# Reading a nanobody interface swap by swap: the NifU C-terminal domain

The target is the NIF system FeS cluster assembly NifU C-terminal domain-containing protein, from Bacteria.

Target sequence: MKKLKGPVARGEELKKKVLAGLDKVRPHLVADGGDVELVEIDEERMVVKVRLTGACGGCPSASMTLKSGVEAQVRKAAPEIEGVEPV

Starting binder, a nanobody, numbered sequentially along the chain: QVQLVESGGGLVQAGGSLRLSCAASGRISPNYAFGWFRQAPGKERDIVAAINISKDHAYYADSVKGRFTISRDNAKNTVYLQMNSLKPEDTAVYYCNAFLFSISYGVKYESWGQGTQVTVSS

In silico complex, binder last:
Amino acid sequence: MKKLKGPVARGEELKKKVLAGLDKVRPHLVADGGDVELVEIDEERMVVKVRLTGACGGCPSASMTLKSGVEAQVRKAAPEIEGVEPV
Amino acid sequence: QVQLVESGGGLVQAGGSLRLSCAASGRISPNYAFGWFRQAPGKERDIVAAINISKDHAYYADSVKGRFTISRDNAKNTVYLQMNSLKPEDTAVYYCNAFLFSISYGVKYESWGQGTQVTVSS
């Protein structure tokens, strides 16, 4: 049984880091007519769930591109995060 | 190689208004957005508002919604920030920049200029 790793950001600390990452991309998304909202952080999988809205929310190829760019920025701010998933 | 020059800052009493201008030299790709940012002493530089170079959609930080308006004049290669109902907490150096959303890197900014000081006295 692996011991728990040292202090990995959780709860409010992790949420602050994730929101900081989302805030870096949101202005560009909103200027393009879309948006991104944090829905929840799955701390068992270390996955951030987001809602993509507006022009970006209904197009699969735009959603894939957006997911990859959003994920890259979130992981810069919160390296603990394994991925970003749209809901 | 785009150079962005900010102007229009100054000292104003709370409740007052200022209009900032950002003149771009050189060509900016249609995929870019323009943004206004501010940095108060001891704080990080934060985005205030953004507008796409070719679309009408604008972004505003929650702290300035309803008070600030971003606009652009593509013929003059200039972006504006109309700041109304100013508060002392709006005191900062204001910068403009152009930025692009990159799949592999996130947000990529051009070079920062000197900025323009806005001081709001109570």

Every structure here is modelled, and every stated effect on binding is computed from the modelled interface, not measured in an experiment.

## I103P

Does the I103P variant, changed in the binder's CDR3 loop, hold on to the target more tightly than the starting design?

Prediction: Seemingly yes, so P103 is carried forward into the running best.

The starting design has no trustworthy placement on the target, so there are no earlier contacts to compare. With the swap, the binder's P103 rests against the target's T65. Both side chains are nonpolar, so a change in polarity probably isn't the reason; the contacts alone don't settle it.

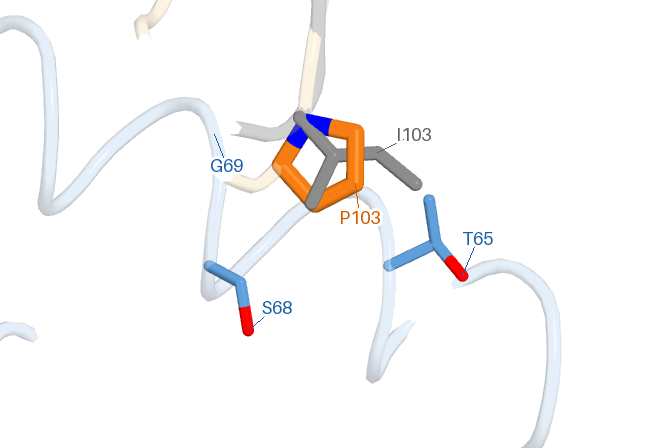
I103P in close-up, with the old side chain in gray, the new one in orange and the target's T65, S68 and G69 in blue. Dashes in these pictures mark polar contacts in a single prediction; the text goes by what most predictions agree on, which may be fewer bonds.

## A33K

Does A33K, in the binder's CDR1, compromise binding relative to the running best?

Prediction: No, it matches it. The running best keeps A33.

A33 makes only slight contact with the target's H28 and A31. K33 reaches further, lying against H28, A31 and D32 and forming a salt bridge with D32. The binder's V107 also gains contact with the target's Q73, but N31 loses its backbone hydrogen bond to H28. Perhaps the gain in charge pairing is offset by that loss.

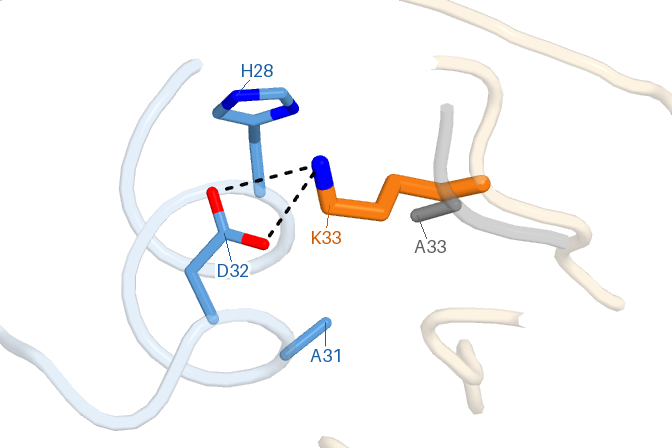
A33K in close-up, with the target's H28, A31 and D32.

## F101L

Rate F101L, in the binder's CDR3, as a modification to its binding.

Prediction: Beneficial, most likely. L101 joins the running best.

This one should puzzle you. F101 sits against the target's V25, H28, L29, L66, G69 and V70, while L101 keeps only V25, H28 and G69. Fewer neighbors, yet a better predicted result: the contact list doesn't explain it. What survives is a greasy side chain in a largely nonpolar spot, and the smaller leucine may simply fit better there.

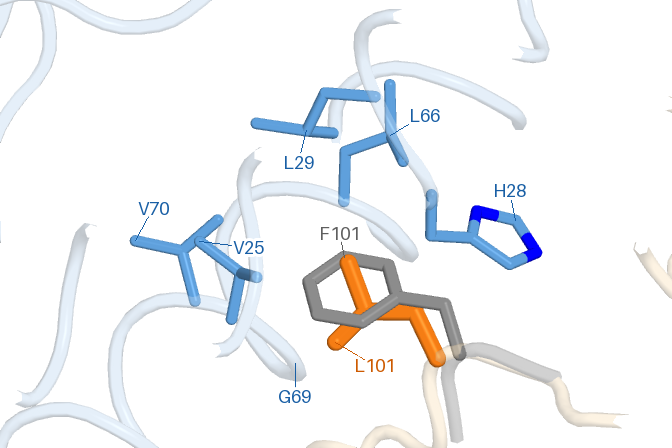
F101L in close-up, with the target's V25, H28, L29, L66, G69 and V70.

## Y59I with L100I

Is the variant carrying both Y59I, in CDR2, and L100I, in CDR3, a stronger binder?

Prediction: No, it's a much weaker binder. Neither swap is kept.

The binder settles in a different pose. Y59 had covered the target's P27 and V30; I59 meets R26, V30 and D35 instead. L100 had only grazed H28, and I100 has no lasting contact. Losing the aromatic ring at 59 may matter, but with two swaps made together, this design can't assign the blame.

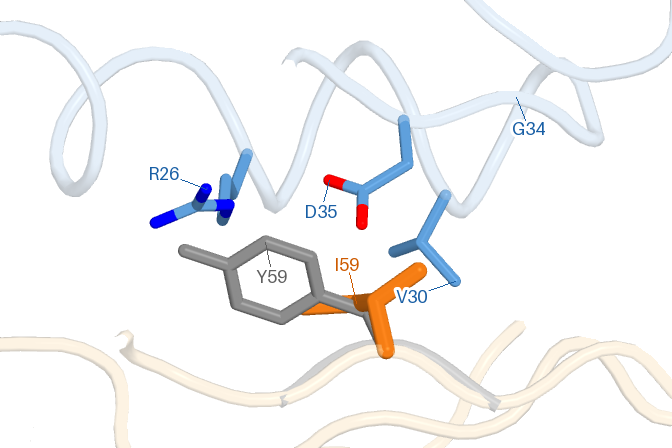
Y59I in close-up, the old binder laid onto the new pose, with the target's R26, V30, G34 and D35.

## G106T

Thinking about G106T, in CDR3, for the binder. Worth it?

Prediction: Probably not; binding is predicted to fall steeply. G106 stays.

G106 lightly touches the target's G69, A72 and Q73. With T106, the model no longer places the binder with confidence, so there are no new contacts to read. Glycine has no side chain beyond a hydrogen, so a likely reason is that anything bigger crowds this close approach.

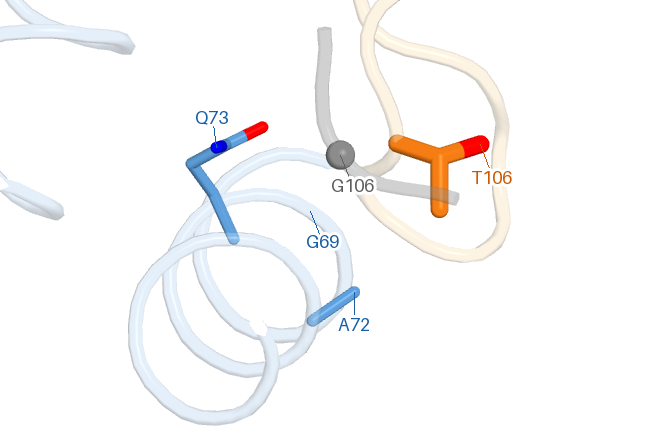
G106T in close-up, the variant laid onto the earlier design's pose, with the target's G69, A72 and Q73.

## G106V

Should we prioritize G106V, at the same CDR3 position, when choosing which binders to make?

Prediction: No, deprioritize it; binding falls sharply. G106 stays again.

This time the binder shifts, and V106 finds no stable partner on the target. L101 picks up contact with the target's D32, but the hydrogen bonds from N31's backbone to H28, from N52 to D32 and from K55 to D32's backbone all disappear. Threonine is polar and valine is not, so added bulk is the more plausible common problem.

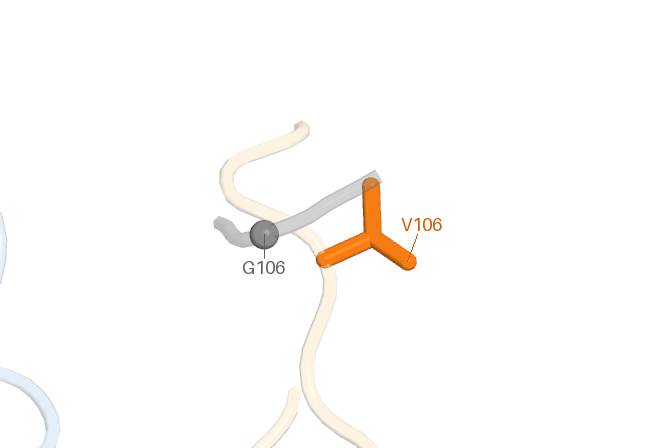
G106V in close-up, the old binder laid onto the new pose, with no target residue near enough to be drawn.

## Y105H

Does the Y105H variant, changed in CDR3, hold on to the target more tightly?

Prediction: Seemingly not; its grip stays similar. The running best keeps Y105.

Before and after, residue 105 offers the same thing: a hydrogen bond from its backbone to the target's K76. Since the backbone does that work, the side chain may be fairly free to vary.

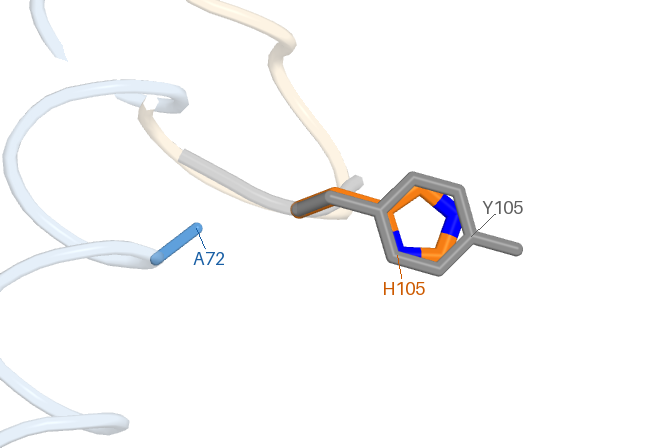
Y105H in close-up, with the target's A72.

## A50F with V107W

Do A50F, in CDR2, and V107W, in CDR3, together compromise binding relative to the running best?

Prediction: Yes, they compromise it badly. Neither is kept.

A50 lightly meets the target's P27 and A31. V107 lies against V25 and Q73, and its backbone hydrogen-bonds to Q73. The double variant has no reliable placement. Both new side chains are large aromatics replacing small ones, so crowding is a fair guess, though which swap does the damage remains open.

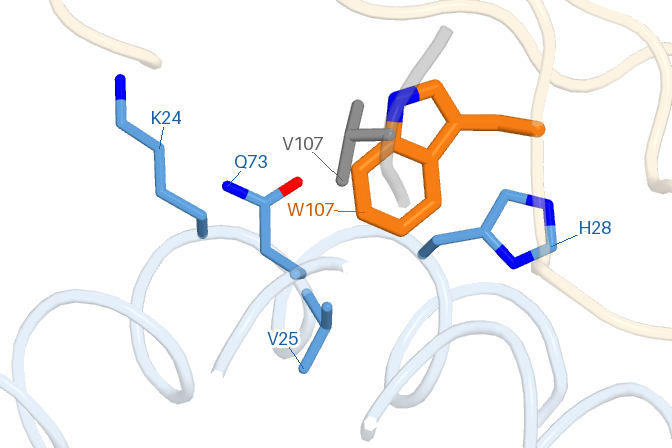
V107W in close-up, the variant laid onto the earlier design's pose, with the target's K24, V25, H28 and Q73.

## G106N with V107I

Rate G106N and V107I, neighbors in CDR3, as a joint modification to the binder's binding.

Prediction: Harmful, most likely, and severely so. Both are dropped.

Again the modelled placement can't be trusted, so the light touches of G106 on the target's G69, A72 and Q73, and V107's contacts with V25 and Q73, have no readable replacements. Asparagine adds bulk where glycine had none, which fits the other trouble at 106. The part played by V107I can't be separated out.

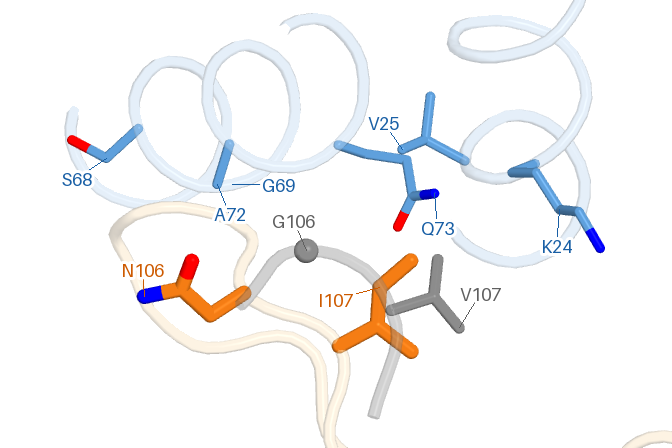
G106N and V107I in close-up, the variant laid onto the earlier design's pose, with the target's K24, V25, S68, G69, A72 and Q73.

## Y59R

Is the Y59R variant, changed in CDR2, a stronger binder?

Prediction: No, it's a far weaker binder. Y59 stays.

Y59 covers the target's P27 and V30, both nonpolar. With R59, no dependable pose remains. Arginine brings a positive charge and no aromatic ring, a poor match, one may infer, for that greasy patch.

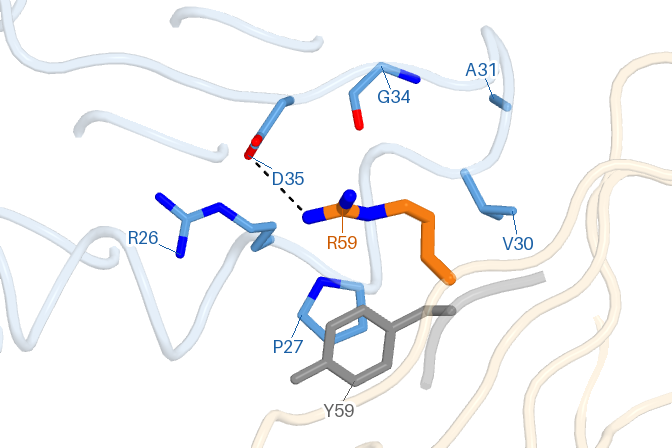
Y59R in close-up, with the target's R26, P27, V30, A31, G34 and D35.

## L100W

Thinking about L100W, in CDR3, for the binder. Worth it?

Prediction: Not for binding; no change expected. L100 remains in the running best.

L100 only brushes the target's H28, and so does W100, despite being much larger. A side chain with so little contact probably has little influence either way.

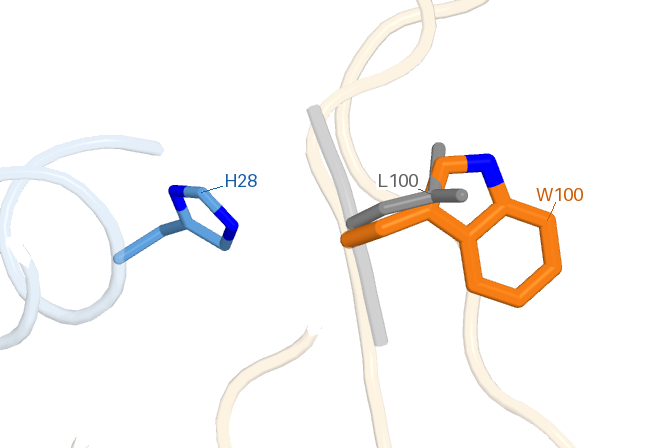
L100W in close-up, with the target's H28.

## A50V

Should we prioritize A50V, in CDR2, when choosing which binders to make?

Prediction: No, deprioritize it; binding falls heavily. A50 stays.

Here position 50 is tested alone. A50 just meets the target's P27 and A31, and V50 leaves the model without a confident placement. Valine is as nonpolar as alanine but bulkier, so tight space is the likelier reason.

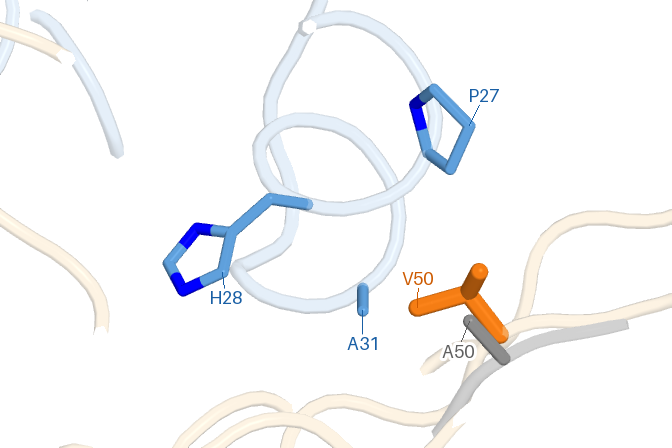
A50V in close-up, the variant laid onto the earlier design's pose, with the target's P27, H28 and A31.

## A33K with Y105K

Does the variant with both A33K, in CDR1, and Y105K, in CDR3, hold on to the target more tightly?

Prediction: Seemingly yes. Both lysines enter the running best.

K33 again lies against the target's H28, A31 and D32 and forms a salt bridge with D32, where A33 had only slight contact. K105 keeps the backbone hydrogen bond to K76. Other hydrogen bonds vanish: N31's backbone to H28, K55 to D32's backbone and H57 to G33's backbone. The opposite charges at K33 and D32 may help, but A33K alone was neutral before F101L arrived, and Y105K is never tried alone. The credit stays shared.

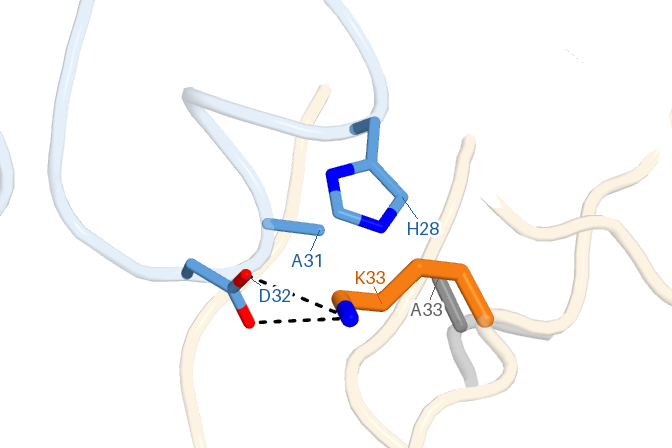
A33K in close-up, with the target's H28, A31 and D32.

## L101S

Does L101S, in CDR3, compromise binding relative to the running best?

Prediction: Yes, it compromises it greatly. L101 stays.

L101 nestles against the target's V25, H28 and G69. S101 yields no reliable pose. Serine is small and polar, so it likely gives up the nonpolar surface that both phenylalanine and leucine offered here.

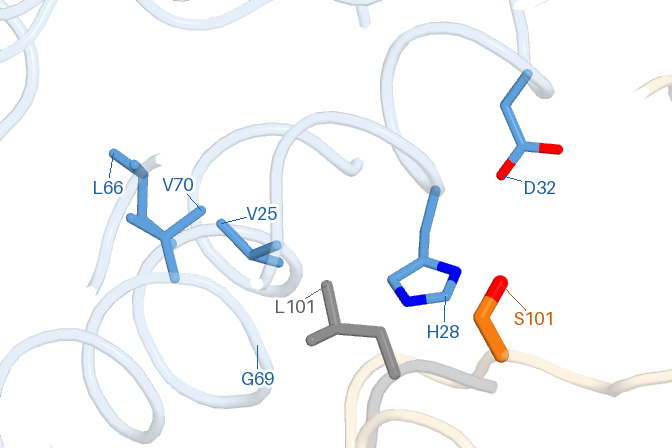
L101S in close-up, with the target's V25, H28, D32, L66, G69 and V70.

## H57R with S104R

Rate H57R, in CDR2, and S104R, in CDR3, as a joint modification to the binder's binding.

Prediction: Neutral, most likely. Neither is carried forward.

H57 lies against the target's A31, D32 and G33; R57 keeps only G33. S104 and R104 both just graze A72. The lost contacts at 57 come with no predicted penalty, and the contacts don't say why.

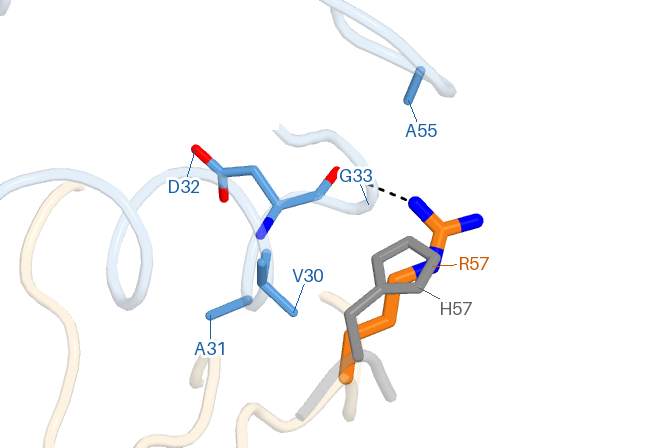
H57R in close-up, with the target's V30, A31, D32, G33 and A55.

## S104R

Is the variant with S104R alone, in CDR3, a stronger binder?

Prediction: No, it binds about as well. S104 stays in the running best.

The slight touch on the target's A72 is the same with serine or arginine. Even a large change in size and charge seems to matter little here, presumably because the side chain has so little to do with the target.

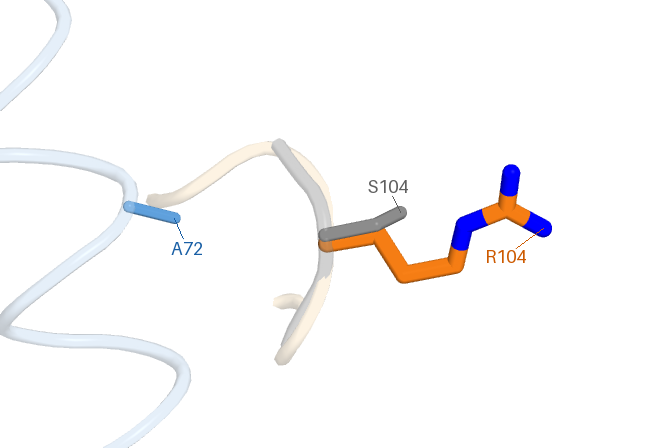
S104R in close-up, with the target's A72.

## I51Y with G106V

Thinking about I51Y, in CDR2, together with G106V, in CDR3, for the binder. Worth it?

Prediction: Probably not; a steep fall in binding is predicted. Both are set aside.

I51 slightly touches the target's A31, and G106 approaches G69, A72 and Q73. The variant has no trustworthy pose. G106V was already damaging alone, so it may suffice to explain the drop; I51Y's own effect stays unknown.

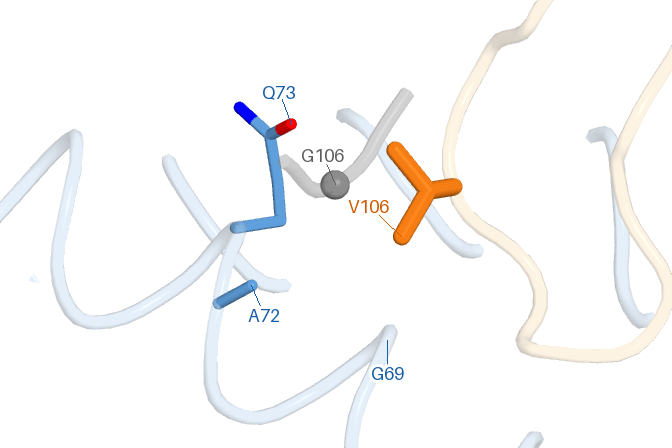
G106V in close-up, the variant laid onto the earlier design's pose, with the target's G69, A72 and Q73.

## Y59I

Should we prioritize Y59I, in CDR2 and now on its own, when choosing which binders to make?

Prediction: No, deprioritize it; binding falls a long way. Y59 stays.

I59 still touches the target's P27 and V30, so that contact alone isn't enough. Elsewhere, K33 and H57 stop packing against D32, and H57 also leaves G33. New contacts, including N52 with A31 and hydrogen bonds from H57 to V30's backbone and from L101's backbone to H28, don't make up for it. The missing aromatic ring is the likely common thread with Y59R.

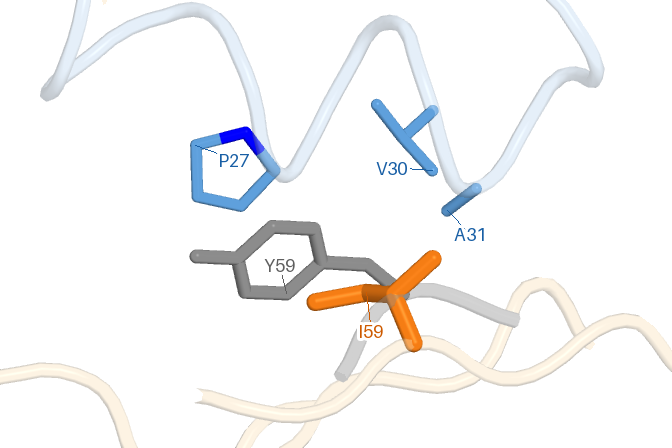
Y59I in close-up, with the target's P27, V30 and A31.

## V107G

Does the V107G variant, changed in CDR3, hold on to the target more tightly?

Prediction: Seemingly not; its grip loosens drastically. V107 stays.

V107 packs against the target's V25 and Q73, and its backbone hydrogen-bonds to Q73. G107 leaves no confident pose. Glycine has no side chain to fill that space, which probably costs the nonpolar contact.

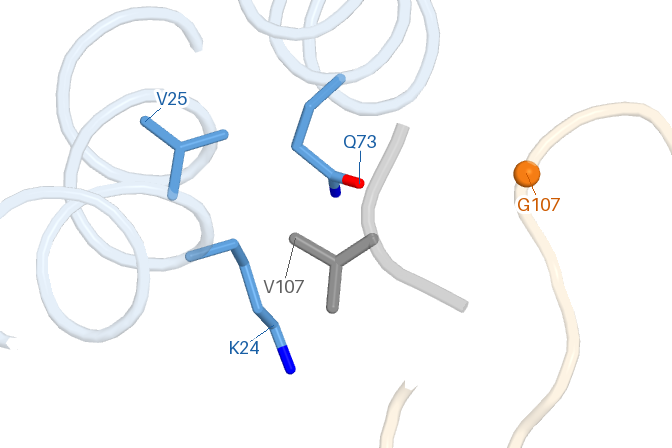
V107G in close-up, the variant laid onto the earlier design's pose, with the target's K24, V25 and Q73.

## The overall best

The last running best is the overall best: the starting design plus I103P, F101L, A33K and Y105K. It is predicted to bind far better than the start, through an interface modelled with moderate confidence.

Final binder sequence: QVQLVESGGGLVQAGGSLRLSCAASGRISPNYKFGWFRQAPGKERDIVAAINISKDHAYYADSVKGRFTISRDNAKNTVYLQMNSLKPEDTAVYYCNAFLLSPSKGVKYESWGQGTQVTVSS

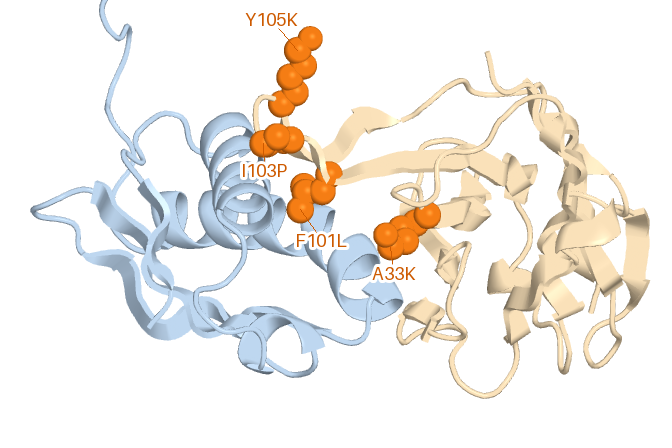
The whole final complex, with the target in pale blue, the binder in pale orange and the side chains that differ from the start as orange spheres.

## What this target wants from a binder

The predictions favor a nonpolar core with a charged edge. At the core, L101 meets the target's V25, H28 and G69, and V107 meets V25 and Q73. Position 101 wants a greasy side chain, leucine over phenylalanine, and not serine. Valine is the safe choice at 107: glycine fails alone, while tryptophan and isoleucine were tried only alongside other swaps.

Y59 covers the target's P27 and V30 and should stay aromatic, since neither isoleucine nor arginine replaces it. I47 and F99 add nonpolar contact with P27 and H28.

At the edge, the target's D32 invites a positive charge or a hydrogen bond, supplied by K33 and N52. The benefit of K33 is still tentative, because it appeared only together with K105, whose backbone bonds to K76.

Avoid bulk where the fit looks close: keep glycine at 106 and alanine at 50. Positions 100 and 104 tolerate some change but offer little predicted gain.